Scientist: The target is a thioesterase domain-containing protein from Rhizoctonia solani, possibly just one domain of it.

Its sequence is: MARDYAKEHGYDLTSMWEENIAWGHLDSFRTPLQDNVHYVRFFETSRMHMMYLIGLETNGLEGGKAVLEGLGVSIILKSIDVKFKRPVTYPDNLVIMQRPHNTSPSRFNLSAVAYSLAQRAPVATSDAVCVWYDYDVWKKCDVDENTGIGLAIAKRAHKKD

Our starting binder is this nanobody: EVQLVESGGGLVQPGGSLRLSCAASGRTFSNYHFGWFRQAPGQEREFVALIRARDGSTDYSDSAKGRFTISRDNAKNTVYLQMNSLKPEDTGVYFCAAREAGFGSIPYWGQGTQVTVSS

The two are predicted to dock like this:
């Protein structure tokens, strides 16, 4: 279901992240407004999770830890656009799926969707610009797309849009 | 949100010493990494020194190692840069910066304080 949707639309299967819709979320998801701050946090969590997995892949436990602590080379968010499609209510689980694209040595775009298991449909989407950043000297940087974290993103990337 | 105010800049002769201070305001001083950066006229801002949140570990640029010391006083919410054996190439505007520990954080910057090393 969610996995089939991810395959059909070219999302990265390795970084899929599931959010359980907790009772406390209901106030936000039950309002008449569709612009819900919780989606921004869901997309942020999923983005962090993807980078954490890349840290583990490239440098083991210390690599993953560095991502979580904001150390070494990783990403910052330049911009994010979120579109709300459907309201979400309890009970539900949302599967967050991500697809890097338009990769370069300095940045990449990240498309994402929140897919509702209860509704069997996307309920929100995100488009973000992620910039490679050296957290040790607080400056934008370039990465080598043929090795390390640059390669890990390139492997996950959908074809260039 | 964090506000940063630098002080302690001035004119000093080569070989001299200067201590910069950075007063930080905001909720959680201890959860922030602090850094000193400098910018000479016509140059990009460059890293000088870093002191990390939580464990207090430090890093220095090659030009700063052995001459500069970054430190923090959590009780006073203040970060210091002790600069010894100053050289004319150390001249520039020195900025204090703070970045919350964690994924995706970006720095807050102070206004800068001028350091001039000349005879």
């Amino acid at each position: 279901m969610a996995r089939d949707y991810a395959k059909e639309h070219g999302y990265d299967l390795t970084s899929m992240w599931e959010e359980n819709i907790a009772w406390g979320h209901l106030d936000s998801f039950r309002t008449p407004l569709q612009d819900n701050v919780h989606y921004v946090r869901f997309f942020e969590t999923s983005r962090m999770h993807m980078m954490y997995l890349i840290g583990l892949e490239t440098n083991g436990l210390e690599g993953g830890k560095a991502v979580l602590e904001g150390l070494g080379v990783s990403i910052i968010l330049k911009s994010i656009d979120v579109k709300f499609k459907r309201p979400v209510t309890y009970p539900d689980n949302l599967v967050i799926m991500q697809r890097p694209h338009n990769t370069s040595p300095s940045r990449f775009n990240l498309s994402a969707v929140a897919y509702s298991l209860a509704q069997r449909a996307p309920v929100a989407t995100s488009d973000a610009v992620c910039v490679w950043y050296d957290y040790d000297v607080w400056k934008k940087c370039d990465v080598d797309e043929n090795t390390g974290i640059g390669l890990a993103i390139a492997k996950r990337a959908h074809k260039k849009d | 949100e964090v506000q940063l105010v630098e002080s302690g800049g001035g004119l000093v002769q080569p070989g001299g010493s200067l201590r910069l201070s950075c007063a930080a305001s905001g909720r959680t001083f201890s959860n922030y990494h602090f850094g000193w950066f400098r910018q000479a006229p016509g140059q990009e801002r460059e890293f000088v020194a870093l002191i990390r949140a939580r464990d207090g570990s430090t890093d220095y640029s090659d030009s700063a190692k052995g001459r500069f010391t970054i430190s923090r006083d959590n009780a006073k919410n203040t970060v210091y840069l002790q600069m010894n054996s100053l050289k004319p190439e150390d001249t520039g505007v020195y900025f204090c910066a703070a970045r919350e520990a964690g994924f995706g954080s970006i720095p807050y910057w102070g206004q800068g304080t001028q350091v001039t090393v000349s005879s």

Where does it sit?

Colleague: Against a helical patch including the target's Met48, Met51 and Val67, the stretch from Leu68 to Ile76, and a loop and strand spanning Tyr133 to Lys139. Numbering is sequential along each chain, with no antibody scheme. All structures and binding changes here are computed predictions, not experimental observations. Each candidate is compared with the incumbent, the best design so far.

Scientist: Do R99I, A101Y and F103R together weaken or strengthen the association?

Colleague: They are predicted to weaken it greatly, and the binder cannot be placed reliably. In the starting CDR3, Arg99 hydrogen-bonds to the target's backbone at Gly70 and Tyr135, Phe103 fills the largely hydrophobic patch around Met48, and Ala101 grazes Glu69. No single mutation can be blamed.

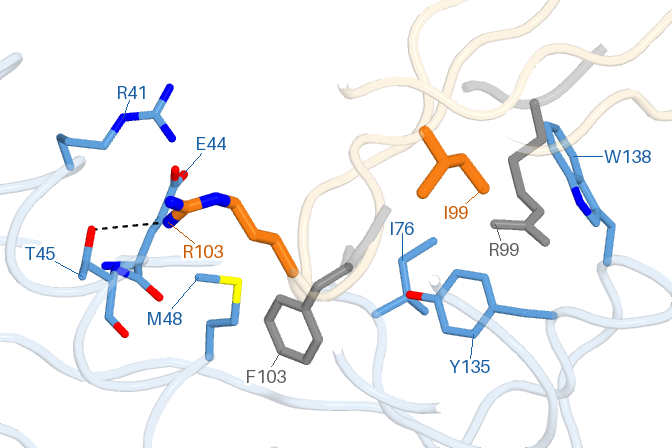
F103R and R99I near the target's Met48, Ile76, Tyr135 and Trp138, with old side chains gray, new ones orange and target residues blue. Dashes in these pictures mark polar contacts in a single prediction; the text goes by what most predictions agree on, which may be fewer bonds.

Scientist: Is A101G alone beneficial, detrimental or neutral?

Colleague: Neutral, by prediction. Either residue only brushes the target's Glu69, so the methyl group seems dispensable.

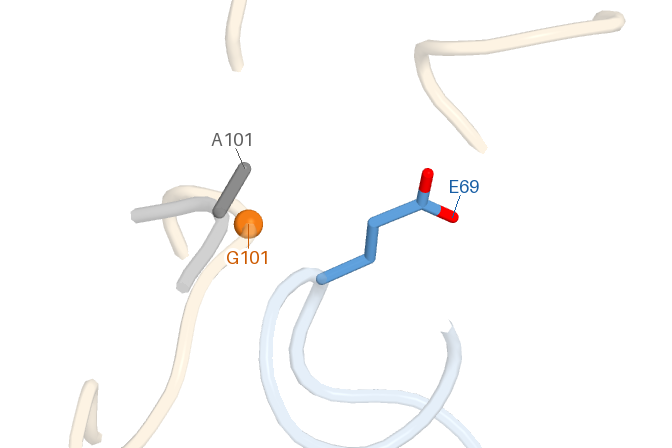
A101G beside the target's Glu69.

Scientist: Does R99G reduce affinity?

Colleague: Yes, predicted affinity falls sharply, with no dependable docking. Besides making hydrogen bonds, arginine lies against the target's Tyr135 and Trp138. Its flat, charged guanidinium suits both backbone carbonyls and aromatic rings, and glycine offers no substitute.

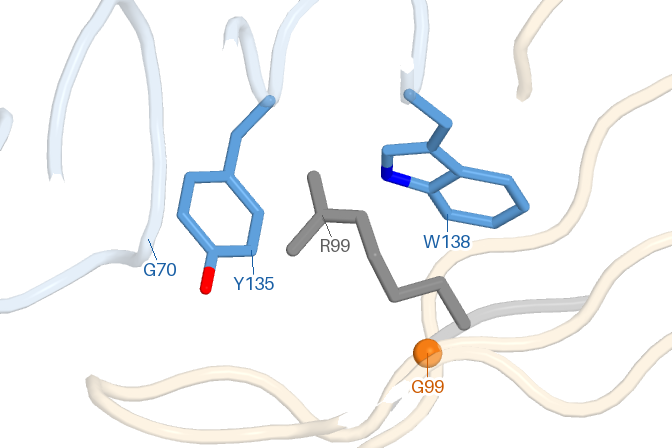
R99G with the target's Gly70, Tyr135 and Trp138.

Scientist: Which way does A97I move the association?

Colleague: It weakens it in the model, and the placement becomes uncertain. The binder's Ala97 already touches the target's Trp138, so a branched side chain probably crowds that ring.

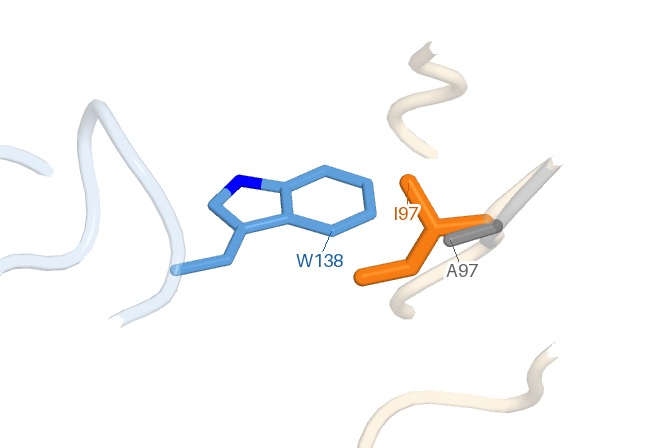
A97I, laid onto the earlier design's pose, beside the target's Trp138.

Scientist: How would you label G102Q?

Colleague: Beneficial in the prediction, so it becomes the incumbent. Glutamine keeps glycine's backbone hydrogen bond with the target's Glu69, and the changes lie elsewhere. The binder's His33 shifts from Trp138 to Leu71, while its Arg54 meets Glu69 but approaches the like-charged Lys65. Replacing flexible glycine may settle the loop, though the contacts give no clear cause.

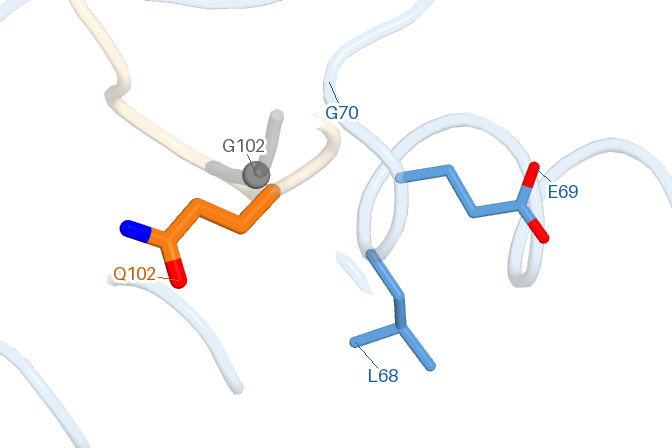
G102Q with the target's Leu68, Glu69 and Gly70.

Scientist: Does G35L cost affinity?

Colleague: Yes, a large drop is predicted, and no convincing complex forms. The binder's Gly35 sits at the edge of the target's Trp138, so leucine probably takes space the ring needs.

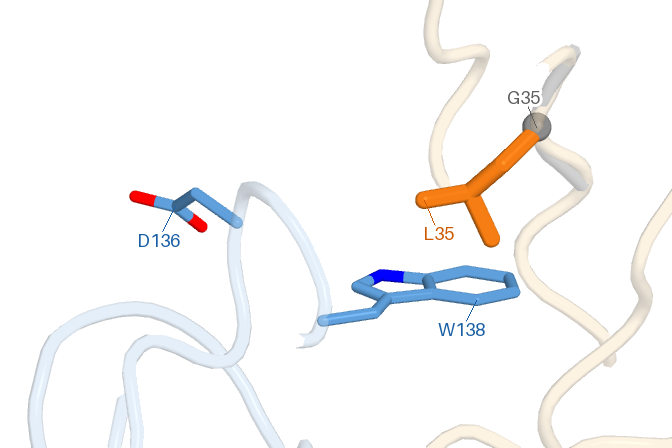
G35L, laid onto the earlier design's pose, near the target's Asp136 and Trp138.

Scientist: Is the association stronger or weaker with F103G?

Colleague: Weaker, as computed. The backbone hydrogen bond with the target's Leu68 survives, but the ring's contacts with Arg47, Met48, Met51, Val67 and Ile75 vanish. Losing that buried surface apparently outweighs the binder's Arg54 moving away from Lys65.

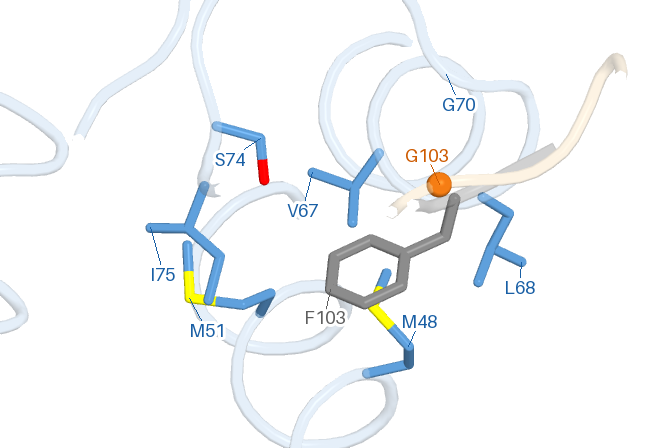
F103G among the target's Met48, Met51, Val67, Leu68 and Ile75.

Scientist: What label fits H33N, R99V and F103L together?

Colleague: Strongly detrimental by prediction, with no trustworthy placement. The incumbent's His33 touches the target's Leu71 and hydrogen-bonds to the Glu69 backbone. Valine cannot supply Arg99's hydrogen bonds, and leucine is smaller than Phe103. The arginine's loss might suffice, but these effects are not separated.

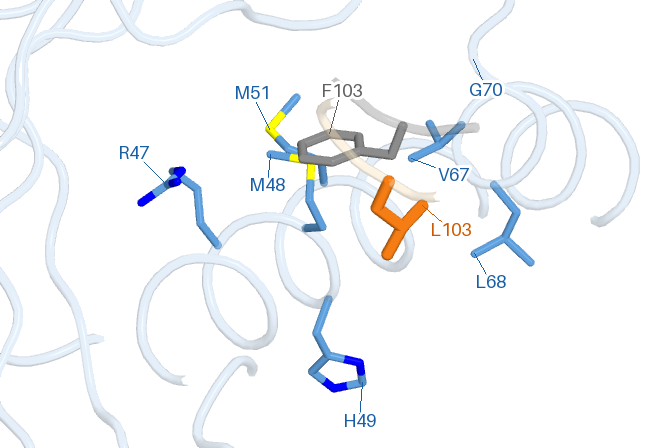
F103L among the target's Arg47, Met48, Met51, Val67 and Leu68.

Scientist: Does L50M lower affinity?

Colleague: No, predicted affinity rises, and this is the new incumbent. Leucine in CDR2 touches the target's Trp138, while methionine keeps that contact and reaches Asp136 too. Its flexible, unbranched chain may fit around the ring better. The binder's Arg54 also leaves the vicinity of Lys65.

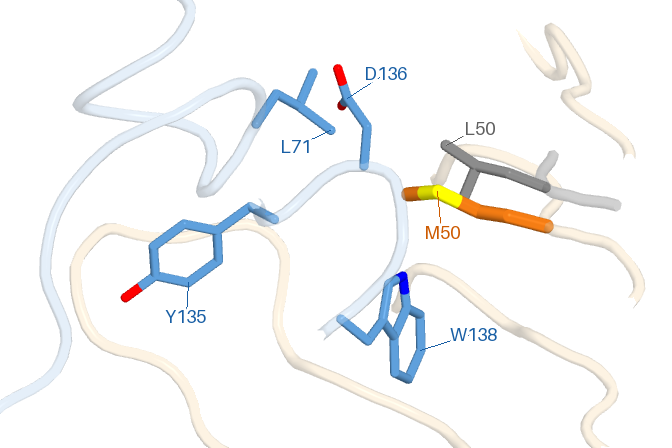
L50M with the target's Leu71, Tyr135, Asp136 and Trp138.

Scientist: On this background, does A101G weaken or strengthen the association?

Colleague: Neither, the model says, so the incumbent stays. Both residues skim the target's Leu68, Glu69 and Gly70. The binder's Arg52 loses its salt bridge with Asp136, suggesting that this pairing contributes little.

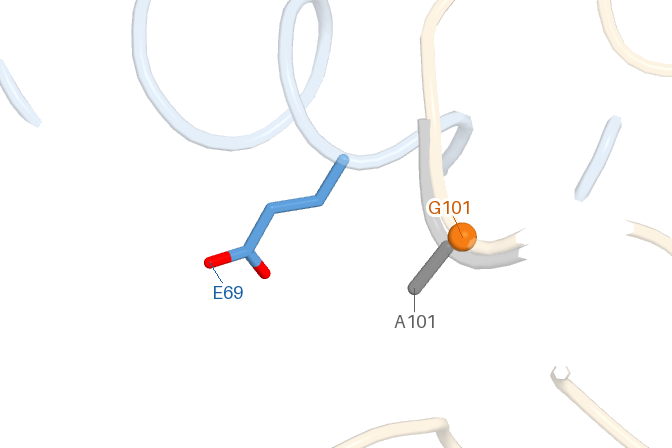
A101G next to the target's Glu69.

Scientist: How would you class R52K, A101G and Q102N together?

Colleague: As predicted to be beneficial, and all three carry forward. Lys52 keeps arginine's contact with the target's Leu71 but lacks the Asp136 salt bridge. Gly101 still skims the surface, and Asn102 loses the backbone hydrogen bond with Glu69. These contacts don't explain the gain. A101G alone is neutral, but the other mutations are never isolated.

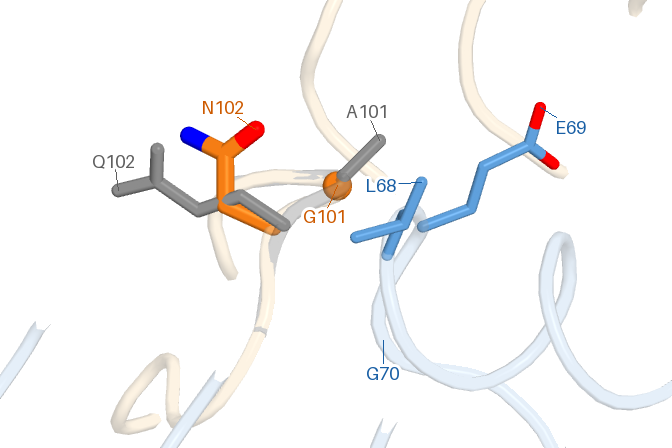
Q102N and A101G with the target's Leu68, Glu69 and Gly70.

Scientist: Does G101Y reduce affinity?

Colleague: Yes, modelled affinity declines. Tyrosine rests against the target's Glu69, where glycine hardly makes contact. Added contact need not help: a bulky ring may constrain the loop while gaining little from an acidic neighbour.

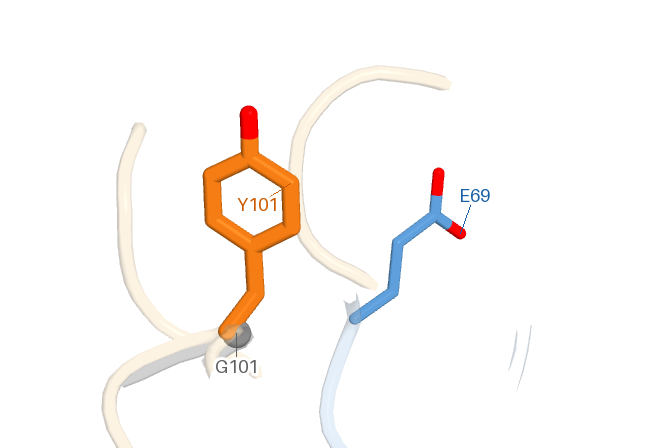
G101Y beside the target's Glu69.

Scientist: Does R99Y strengthen or weaken the association?

Colleague: It is predicted to weaken it severely, leaving the binding position unresolved. Tyrosine could in principle meet the target's Tyr135 and Trp138, but it lacks arginine's charge and multiple donors for the backbone at Gly70 and Tyr135. Bulk alone seems insufficient.

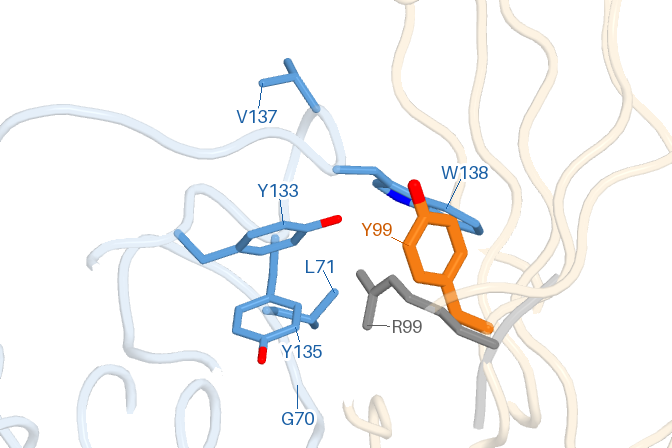
R99Y, laid onto the earlier design's pose, near the target's Gly70, Tyr135 and Trp138.

Scientist: Which label does F103N get?

Colleague: Detrimental, as modelled. Asparagine touches the target's Met48 and Tyr135 and hydrogen-bonds to Ser74, while the binder's Gly104 gains a backbone hydrogen bond to Tyr135. That apparently cannot repay losing the ring's broad hydrophobic contact and the backbone bond with Leu68.

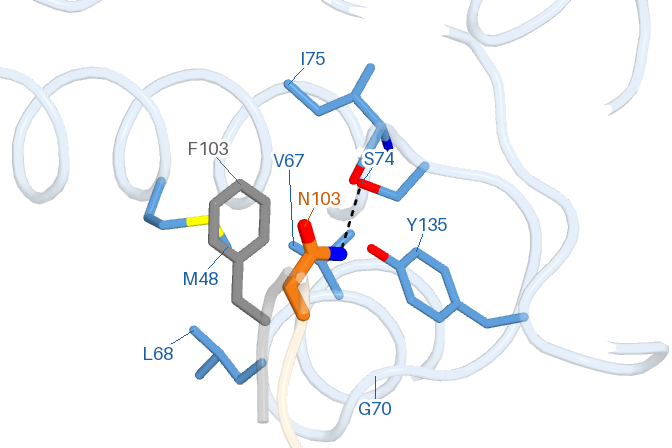
F103N among the target's Met48, Val67, Ser74, Ile75 and Tyr135.

Scientist: Does affinity drop with F34Y?

Colleague: No, predicted affinity holds steady, and the incumbent stays. Either ring in CDR1 has only marginal contact with the target's Trp138, so the hydroxyl seems to add nothing.

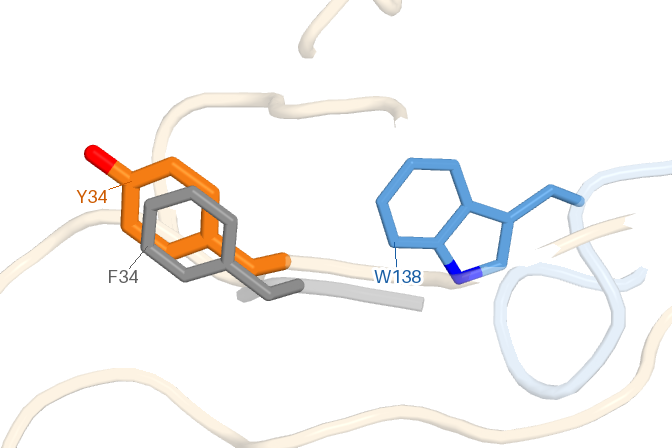
F34Y near the target's Trp138.

Scientist: And does F103E weaken or strengthen the association?

Colleague: It weakens it in the prediction. Glutamate keeps contact with the target's Met48 and hydrogen-bonds to Ser74, and the binder's Asn102 and Gly104 gain backbone hydrogen bonds with Glu69 and Tyr135, respectively. But phenylalanine's other contacts go, and a carboxylate is probably costly to bury in this greasy patch.

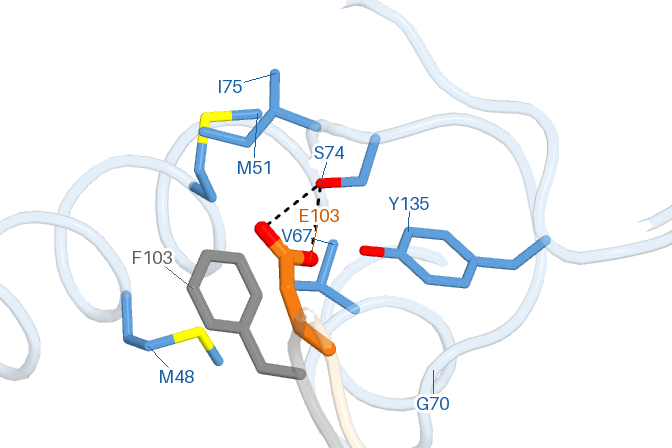
F103E among the target's Met48, Met51, Val67, Ser74 and Ile75.

Scientist: Which design comes out best overall?

Colleague: The one differing from the start by L50M, R52K, A101G and G102N. It is predicted to bind far better, though confidence in its interface is only moderate.

Its sequence is: EVQLVESGGGLVQPGGSLRLSCAASGRTFSNYHFGWFRQAPGQEREFVAMIKARDGSTDYSDSAKGRFTISRDNAKNTVYLQMNSLKPEDTGVYFCAAREGNFGSIPYWGQGTQVTVSS

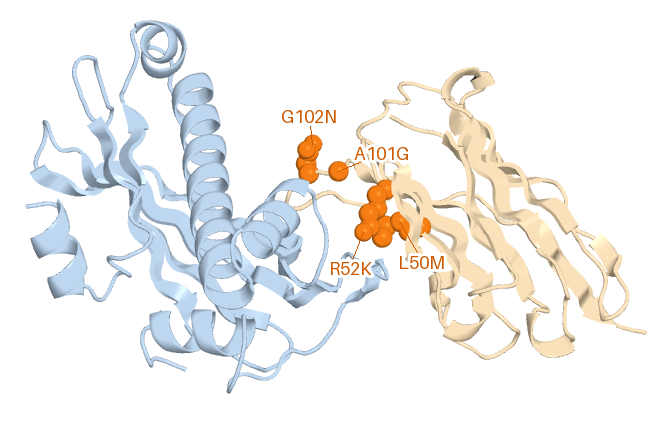
The final complex, with the target pale blue, the binder pale orange and side chains that differ from the start as orange spheres.

Scientist: So what does this target want from a binder?

Colleague: The predictions favor arginine at binder position 99, bonding to the target's backbone and lying against Tyr135 and Trp138, and phenylalanine at 103, filling the patch around Met48, Met51, Val67 and Ile75. Around the target's Trp138, they favor small residues at binder positions 35 and 97 and flexible methionine at 50, with His33, Phe37 and Pro107 also lining the ring.

Binder position 101 does best small. Glutamine is preferred to glycine at 102, while Asn102 and Lys52 are supported only in combination. The predictions argue against replacing Arg99, crowding the target's Trp138, or trading Phe103 for a tiny or polar residue, even when new hydrogen bonds appear.